# Substitutions in a minibinder against a Methylosinus NlpC/P60 domain-containing protein

The target was an NlpC/P60 domain-containing protein from Methylosinus: MTHWSTDYIGLPWRAGGRTRDGVDCYGLARLVYAERLGIDLPGYDESYATAEEWVELAALIDGGLAAGPWREIALDEAREYDGLLFRRGGLATHIGLFVAPGLVLHASAGRASAIQRLERVPLALAKILRHSSRP

The starting minibinder was: MKYLLLLEDLENGIVNVLALPDSKSEALDELKKIIKKYNYEIKEHDESSNYIIYRVFKDGKVYEYMVIKI

Backbone model:
Amino acid sequence: MTHWSTDYIGLPWRAGGRTRDGVDCYGLARLVYAERLGIDLPGYDESYATAEEWVELAALIDGGLAAGPWREIALDEAREYDGLLFRRGGLATHIGLFVAPGLVLHASAGRASAIQRLERVPLALAKILRHSSRP
Amino acid sequence: MKYLLLLEDLENGIVNVLALPDSKSEALDELKKIIKKYNYEIKEHDESSNYIIYRVFKDGKVYEYMVIKI
């Protein structure tokens, strides 16, 4: 009757949030991974200098690619739950979750979480990430 | 084996999931019901390996429905 992603639309925005009471972009991914996959993604909280510091997101992802648990996936091999990392210029600024070809579930500042056409996200798609526990 | 039936907001690309049909034919049947129910006029139909898009028209407004394989 419903796709898993529909349980995660309409969640309010909250910087640093990772619960149904409020999420930010990475917090939404953490919530979904915990509830649907049983995977506890690491948080920012030990390294936050500011709430919107995209350097912290980039560092977390780069570390996860270097030492695990992230591996990079080709666009034509992406599947549901894969992380979609977006950049403005050379800096990672945003992350969402693959729902289906051309669709992302994500949360942006000042807006509730939603499923959106990937081509309508106003950021460049930089990388697709799969958690090592997933084949 | 599963499909998403979607309505896209053309202004911003945000989609509303309308159904999770078990087959392409079920998805298209549901879309046909919607088109008949609202008396839409079909303007365009486009199909690729991963999705089908219907652009429909009523009362000066265009709506976009999508069927996507998952």
């Amino acid at each position: 009757m419903t796709h898993w992603s529909t349980d995660y639309i309409g969640l309010p925005w909250r910087a640093g949030g990772r619960t149904r009471d409020g999420v930010d972009c990475y917090g939404l991914a953490r919530l979904v991974y915990a509830e649907r996959l049983g995977i506890d993604l690491p948080g920012y909280d030990e390294s936050y200098a500011t709430a919107e510091e995209w350097v912290e997101l980039a560092a977390l992802i780069d570390g996860g690619l270097a030492a695990g648990p992230w591996r990079e996936i080709a666009l034509d091999e992406a599947r549901e739950y894969d992380g979609l990392l977006f950049r403005r210029g050379g800096l990672a600024t945003h992350i969402g979750l693959f729902v289906a070809p051309g669709l992302v579930l994500h949360a942006s500042a000042g807006r509730a979480s939603a499923i959106q056409r990937l081509e309508r996200v106003p950021l460049a798609l930089a990388k697709i990430l799969r958690h090592s526990s997933r084949p | 084996m599963k499909y998403l039936l979607l309505l896209e907001d053309l202004e911003n690309g945000i989609v509303n999931v309308l159904a999770l049909p078990d087959s392409k034919s079920e998805a298209l049947d549901e879309l046909k019901k919607i088109i008949k129910k609202y008396n839409y006029e079909i303007k365009e139909h486009d199909e690729s390996s991963n999705y089908i898009i219907y652009r429909v028209f009523k009362d000066g407004k265009v709506y976009e429905y999508m069927v996507i394989k998952i």

All structures and binding effects described here were computed, and none was measured in a laboratory.

## Isoleucine in place of Val15

With isoleucine in place of Val15, on its second strand, the binder was predicted to bind more weakly. Valine had nestled against target Leu103, Ile115 and Arg117. Isoleucine kept the backbone hydrogen bond to Ile115 but traded Leu103 and Arg117 for target Gln116, and binder Gly13 lost its backbone pairing with Arg117.

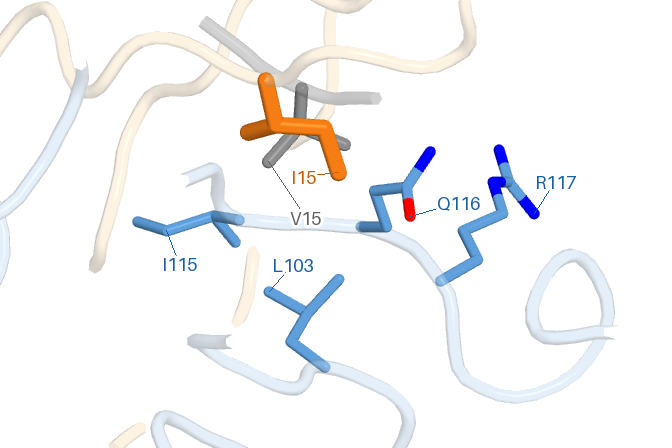
Isoleucine (orange) in place of Val15 (gray), with target Leu103, Ile115, Gln116 and Arg117 in blue. Each close-up shows one of several predicted models, with close polar atoms joined by dashes; a bond that most other predictions lack is treated as absent in the text.

## Threonine in place of Asn12

Threonine in place of Asn12 left predicted binding about the same. Either small polar residue allowed this binder loop a backbone-mediated hydrogen bond with target Gln116, although some packing on target Leu103 and Arg117 was lost elsewhere. The starting design remained the baseline.

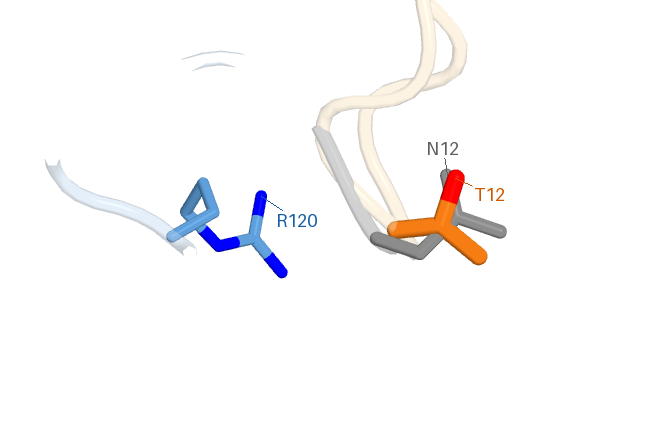
Threonine in place of Asn12, with target Arg120.

## Methionine in place of Asn12

The calculation disfavored methionine in place of Asn12. The hydrogen bond to target Gln116 gave way to a glancing contact with Arg111, and neighboring binder residues lost their bonds to target Arg117 and Arg120. A long, nonpolar side chain may have unsettled the loop.

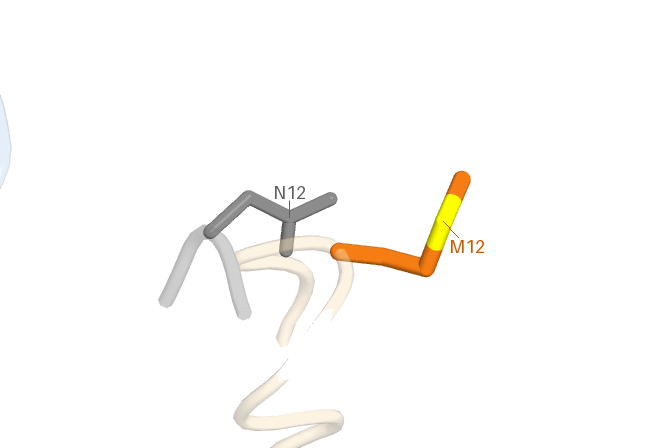
Methionine in place of Asn12, with the old binder laid onto the new pose.

## Threonine in place of Asn12, isoleucine in place of Val15

Combining threonine in place of Asn12 with isoleucine in place of Val15 was predicted to impair binding. Threonine preserved the bond to target Gln116, but the contacts changed just as with isoleucine alone, pointing to position 15 as the cause.

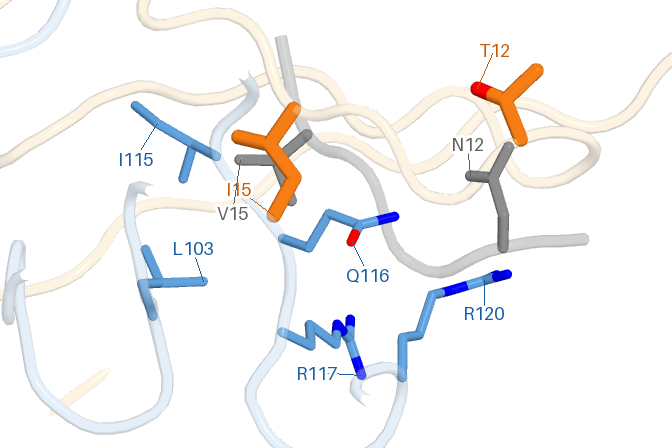
Threonine and isoleucine in place of Asn12 and Val15, with target Leu103, Ile115, Arg117 and Arg120.

## Valine in place of Leu20

A design with valine in place of Leu20 ranked level with the baseline and was set aside. The shorter loop residue still reached target Thr2 and His3, so leucine's extra length seemed dispensable.

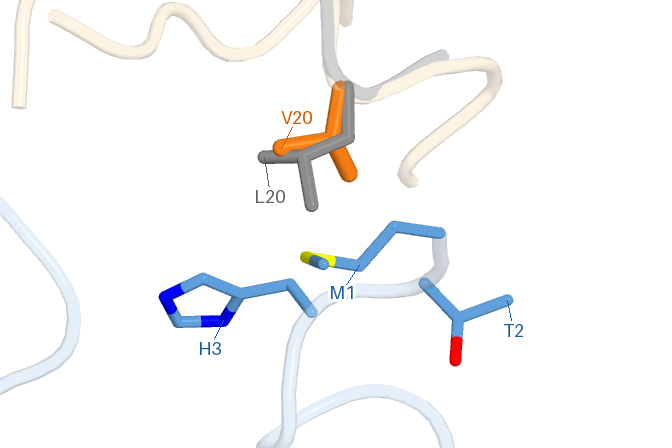
Valine in place of Leu20, with target Met1, Thr2 and His3.

## Tryptophan in place of Val15

Tryptophan in place of Val15 was strongly disfavored by the calculation, which could not place the binder reliably. The large indole ring probably did not fit where valine had sat among target Leu103, Ile115 and Arg117.

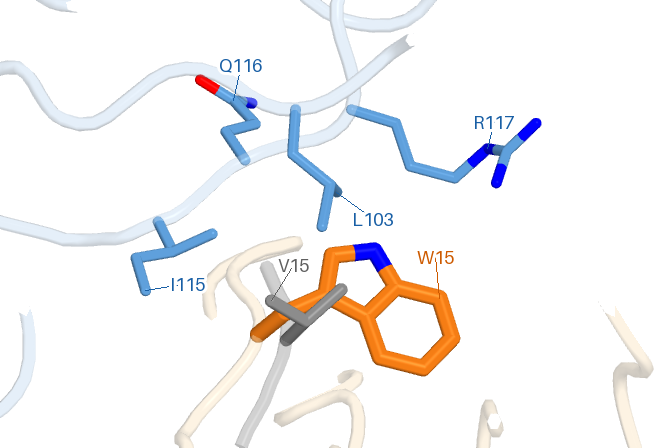
Tryptophan in place of Val15, with target Leu103, Ile115, Gln116 and Arg117.

## Phenylalanine in place of Leu10, asparagine in place of Gly13

With phenylalanine in place of Leu10 and asparagine in place of Gly13, the design was predicted to bind worse. Both new side chains lay against target Arg120, but the backbone bonds from loop position 10 to Arg120 and strand position 13 to target Arg117 disappeared. The new contacts apparently did not compensate, though neither substitution was tested alone.

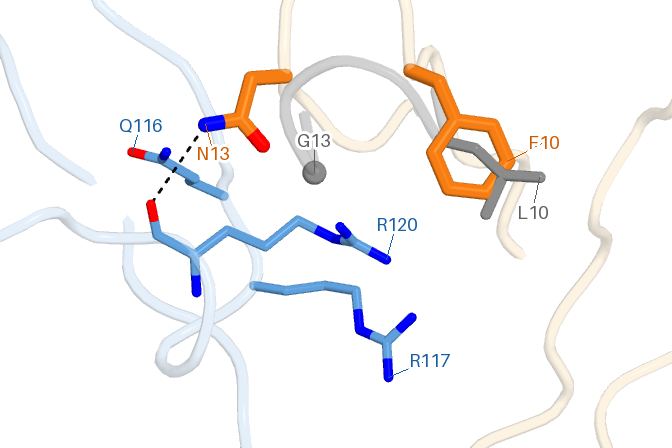
Phenylalanine and asparagine in place of Leu10 and Gly13, with target Gln116, Arg117 and Arg120.

## Threonine in place of Asn12, glutamine in place of Ile34

Threonine in place of Asn12 plus glutamine in place of Ile34 ranked far lower, yielding no dependable complex. Threonine alone had been tolerated, casting suspicion on glutamine. Binder Ile34 sat in the helix without steady target contact, so a polar replacement may have disturbed the binder's own fold.

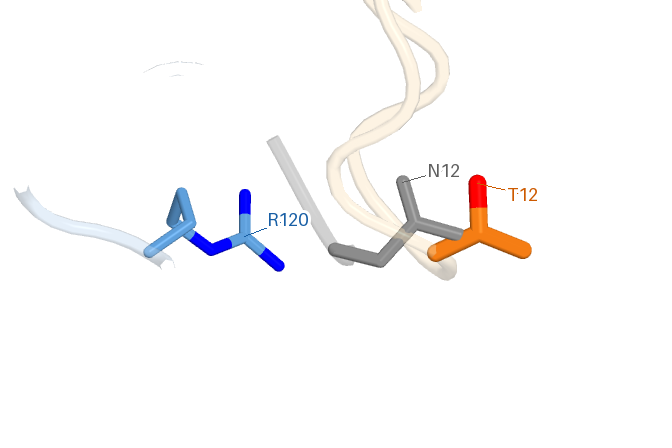
Threonine in place of Asn12, with target Arg120.

## Aspartate in place of Asn50, isoleucine in place of Val67

Predicted binding was essentially unchanged by aspartate in place of Asn50 and isoleucine in place of Val67, and neither was kept. Loop position 50 lost only a faint touch on target Pro101, while position 67, on the fifth strand, had no steady target contact either way.

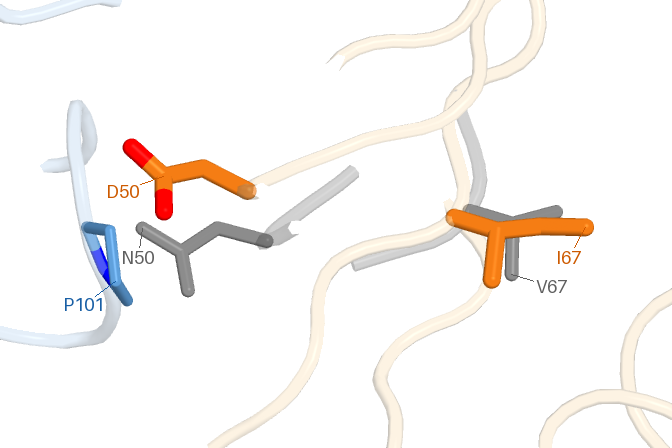
Aspartate and isoleucine in place of Asn50 and Val67, with target Pro101.

## Lysine in place of Glu64

Lysine in place of Glu64, on the fifth strand, was predicted to improve binding and became part of the baseline. Glutamate had only grazed target Arg117. Lysine put a like charge near that arginine, normally unfavorable, and binder Ile70 lost its packing on target Ala100. These contacts did not explain the gain.

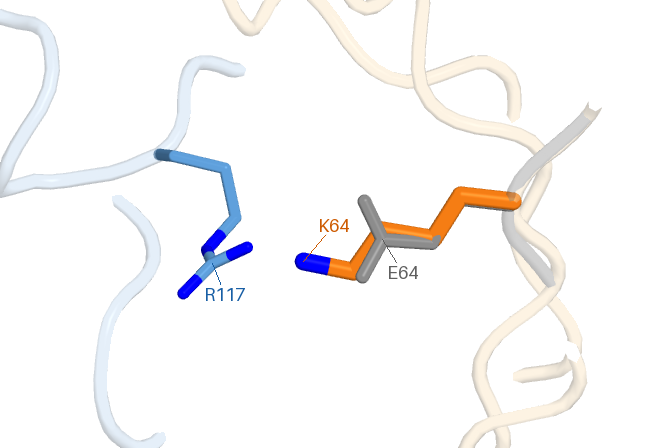
Lysine in place of Glu64, with target Arg117.

## Threonine in place of Leu4, aspartate in place of Leu6

Threonine in place of Leu4 and aspartate in place of Leu6 together ranked lower than the new baseline. On the first strand, Leu4 had rested on target His3 and Leu6 had brushed target Leu103. The replacements made a hydrogen bond and a salt bridge, respectively, to target Arg117 in a different pose, suggesting that polar groups drew the binder out of position.

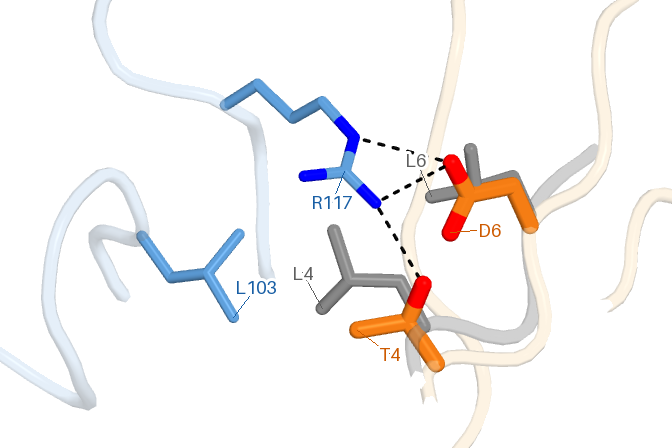
Threonine and aspartate in place of Leu4 and Leu6, with target Leu103 and Arg117 and the old binder laid onto the new pose.

## Glutamine in place of Glu8, valine in place of Ile70

The design carrying glutamine in place of Glu8 and valine in place of Ile70 was predicted to bind much more weakly, and its placement was uncertain. Glu8, on the first strand, had formed a salt bridge with target Arg117, while the terminal Ile70 had contacted target His3. Losing the charge was a plausible cause, but the two effects were not separated.

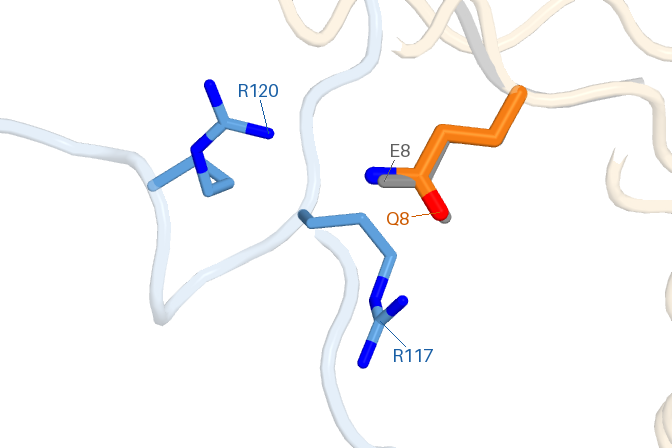
Glutamine in place of Glu8, laid onto the earlier pose, with target Arg117 and Arg120.

## Isoleucine in place of Leu20, tyrosine in place of Lys64

The calculation heavily disfavored isoleucine in place of Leu20 together with tyrosine in place of Lys64. Leucine had covered the target's first three residues, and lysine had sat near target Arg117. With no trustworthy complex to inspect, the cause remained unclear.

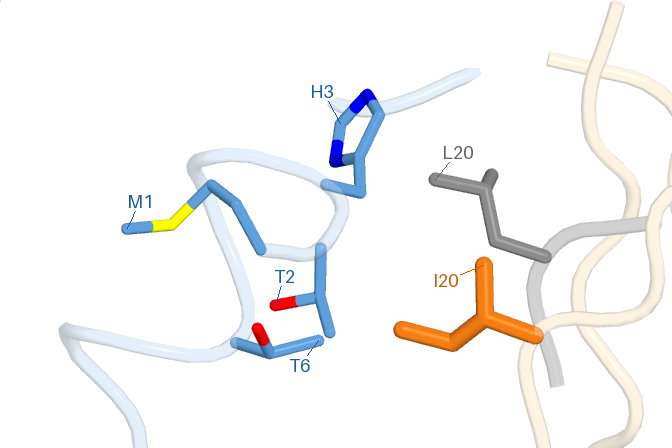
Isoleucine in place of Leu20, with target Met1, Thr2, His3 and Thr6.

## Isoleucine in place of Val15, alongside Lys64

On the baseline containing Lys64, isoleucine in place of Val15 again ranked lower. This time it retained all of valine's contacts and added target Gln116, so lost contacts could not account for the result. The extra carbon may have crowded the paired strands.

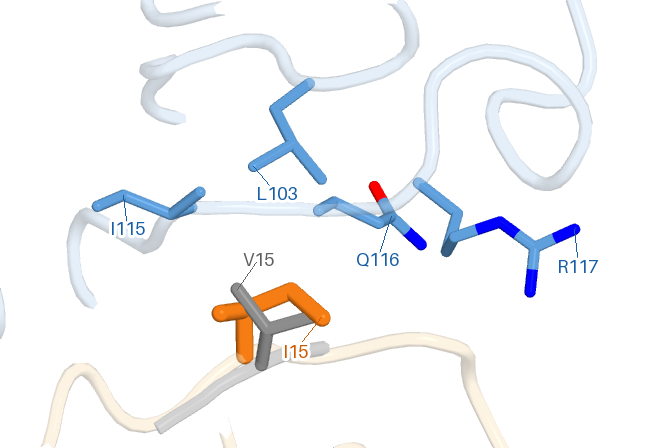
Isoleucine in place of Val15, with target Leu103, Ile115, Gln116 and Arg117.

## Alanine in place of Ile14

Alanine in place of Ile14, on the second strand, was predicted to impair binding. Isoleucine had leaned on target Ala114, whereas alanine only skimmed target Ile115 and Gln116. A lone methyl group was probably too short to maintain the packing.

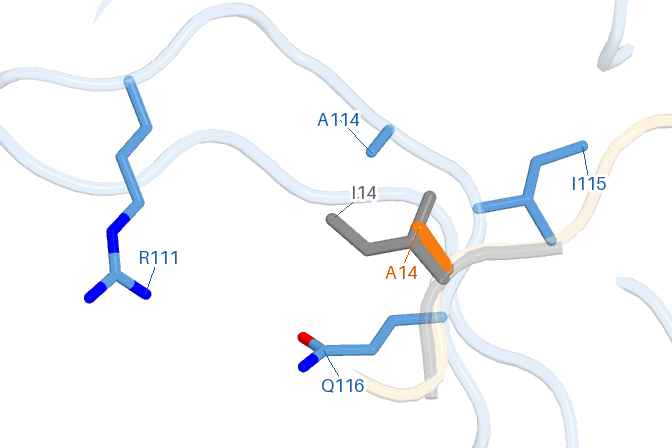
Alanine in place of Ile14, with target Arg111, Ala114, Ile115 and Gln116.

## Leucine in place of Val15

With leucine in place of Val15, the design was predicted to bind far worse, and no reliable arrangement emerged. Since leucine is also hydrophobic, valine's fit against target Leu103, Ile115 and Arg117 likely depended on its size and shape.

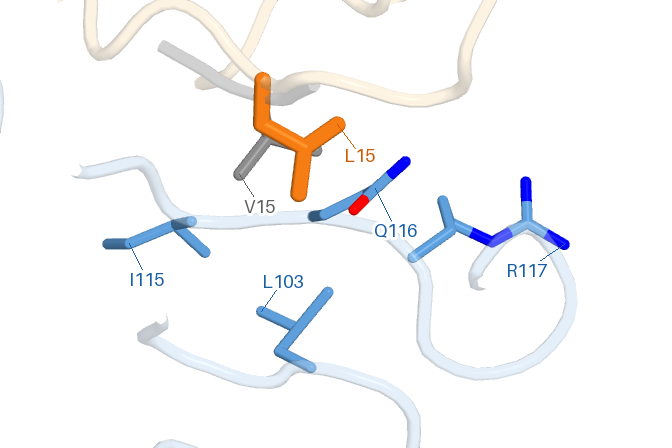
Leucine in place of Val15, with target Leu103, Ile115, Gln116 and Arg117.

## Isoleucine in place of Val17

Isoleucine in place of Val17 gave a design predicted to bind more tightly, which became the baseline. Valine, further along the second strand, had packed only against target Thr6; isoleucine also reached target His3 and Ile115. Here there seemed to be room for an extra carbon.

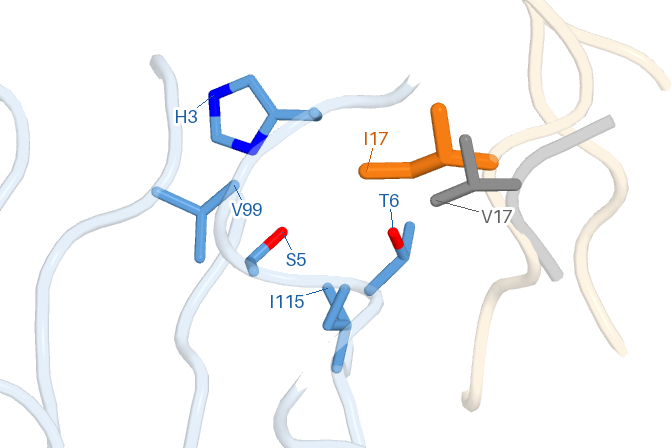
Isoleucine in place of Val17, with target His3, Thr6 and Ile115.

## Leucine in place of Ile68

Leucine in place of Ile68, on the fifth strand, made no clear difference to the ranking and was not retained. Light contacts with target Ala100, Pro101 and Leu103 became firmer packing on Leu103, perhaps offset by binder Met66 losing its contact with target Arg117.

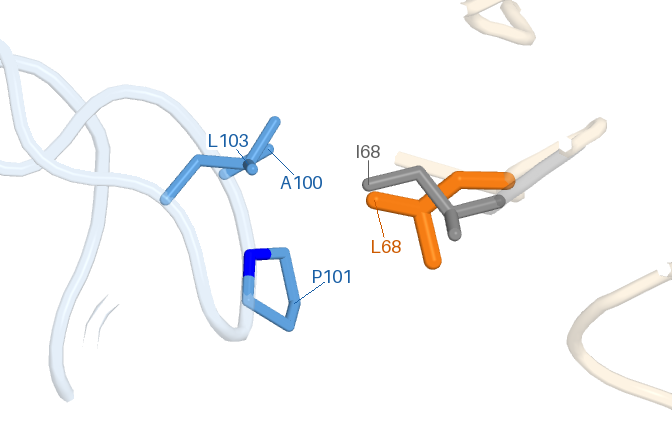
Leucine in place of Ile68, with target Ala100, Pro101 and Leu103.

## Asparagine in place of Ile14, valine in place of Leu20

Asparagine in place of Ile14 with valine in place of Leu20 was favored by the calculation, and both were kept. Asparagine, unlike alanine, still reached target Ala114, while position 20 shifted from target Met1 to His3. Valine alone had been neutral on an earlier baseline, but neither substitution was isolated on this one.

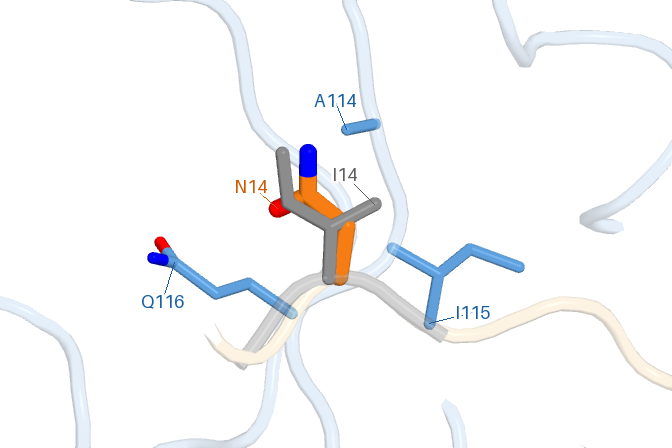
Asparagine in place of Ile14, with target Ala114, Ile115 and Gln116.

## The final design and what the target wants

The best design carried Asn14, Ile17, Val20 and Lys64, and ranked far higher than the start, with a confidently predicted interface: MKYLLLLEDLENGNVNILAVPDSKSEALDELKKIIKKYNYEIKEHDESSNYIIYRVFKDGKVYKYMVIKI

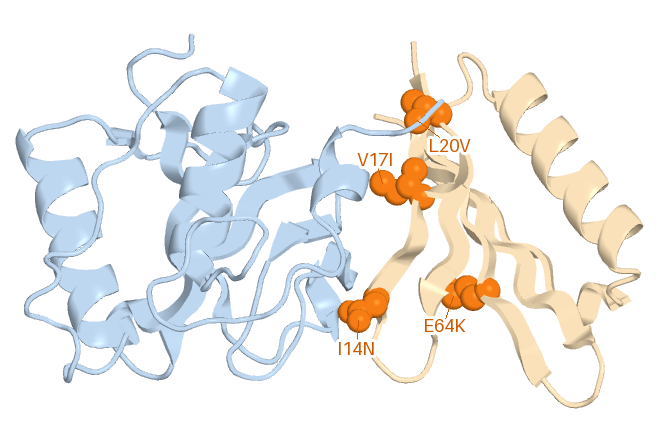
The final complex, with the target pale blue, the binder pale orange and the substituted side chains as orange spheres.

The predictions favored a binder strand paired with the target's, through backbone bonds from Gly13 to target Arg117 and from Val15 to target Ile115. Along that binder strand, they preferred valine at 15, the larger isoleucine at 17, and a side chain at 14 long enough to reach target Ala114, even a polar one.

Around this core, binder Glu8 formed salt bridges with target Arg117 and Arg120, and loop residues 10 to 12 hydrogen-bonded to target Arg120 and Gln116, with a small polar residue suiting position 12. Hydrophobic binder residues at 4 and 20 covered target His3, and those at 6 and 68 covered target Leu103. Lysine was preferred to glutamate at 64 for no evident reason.

The calculations argued against enlarging binder Val15, trimming position 14 to alanine or putting methionine at 12. More tentatively, because the evidence came from paired substitutions, they also disfavored replacing Gly13, neutralizing Glu8 or making Leu4, Leu6 or Ile34 polar.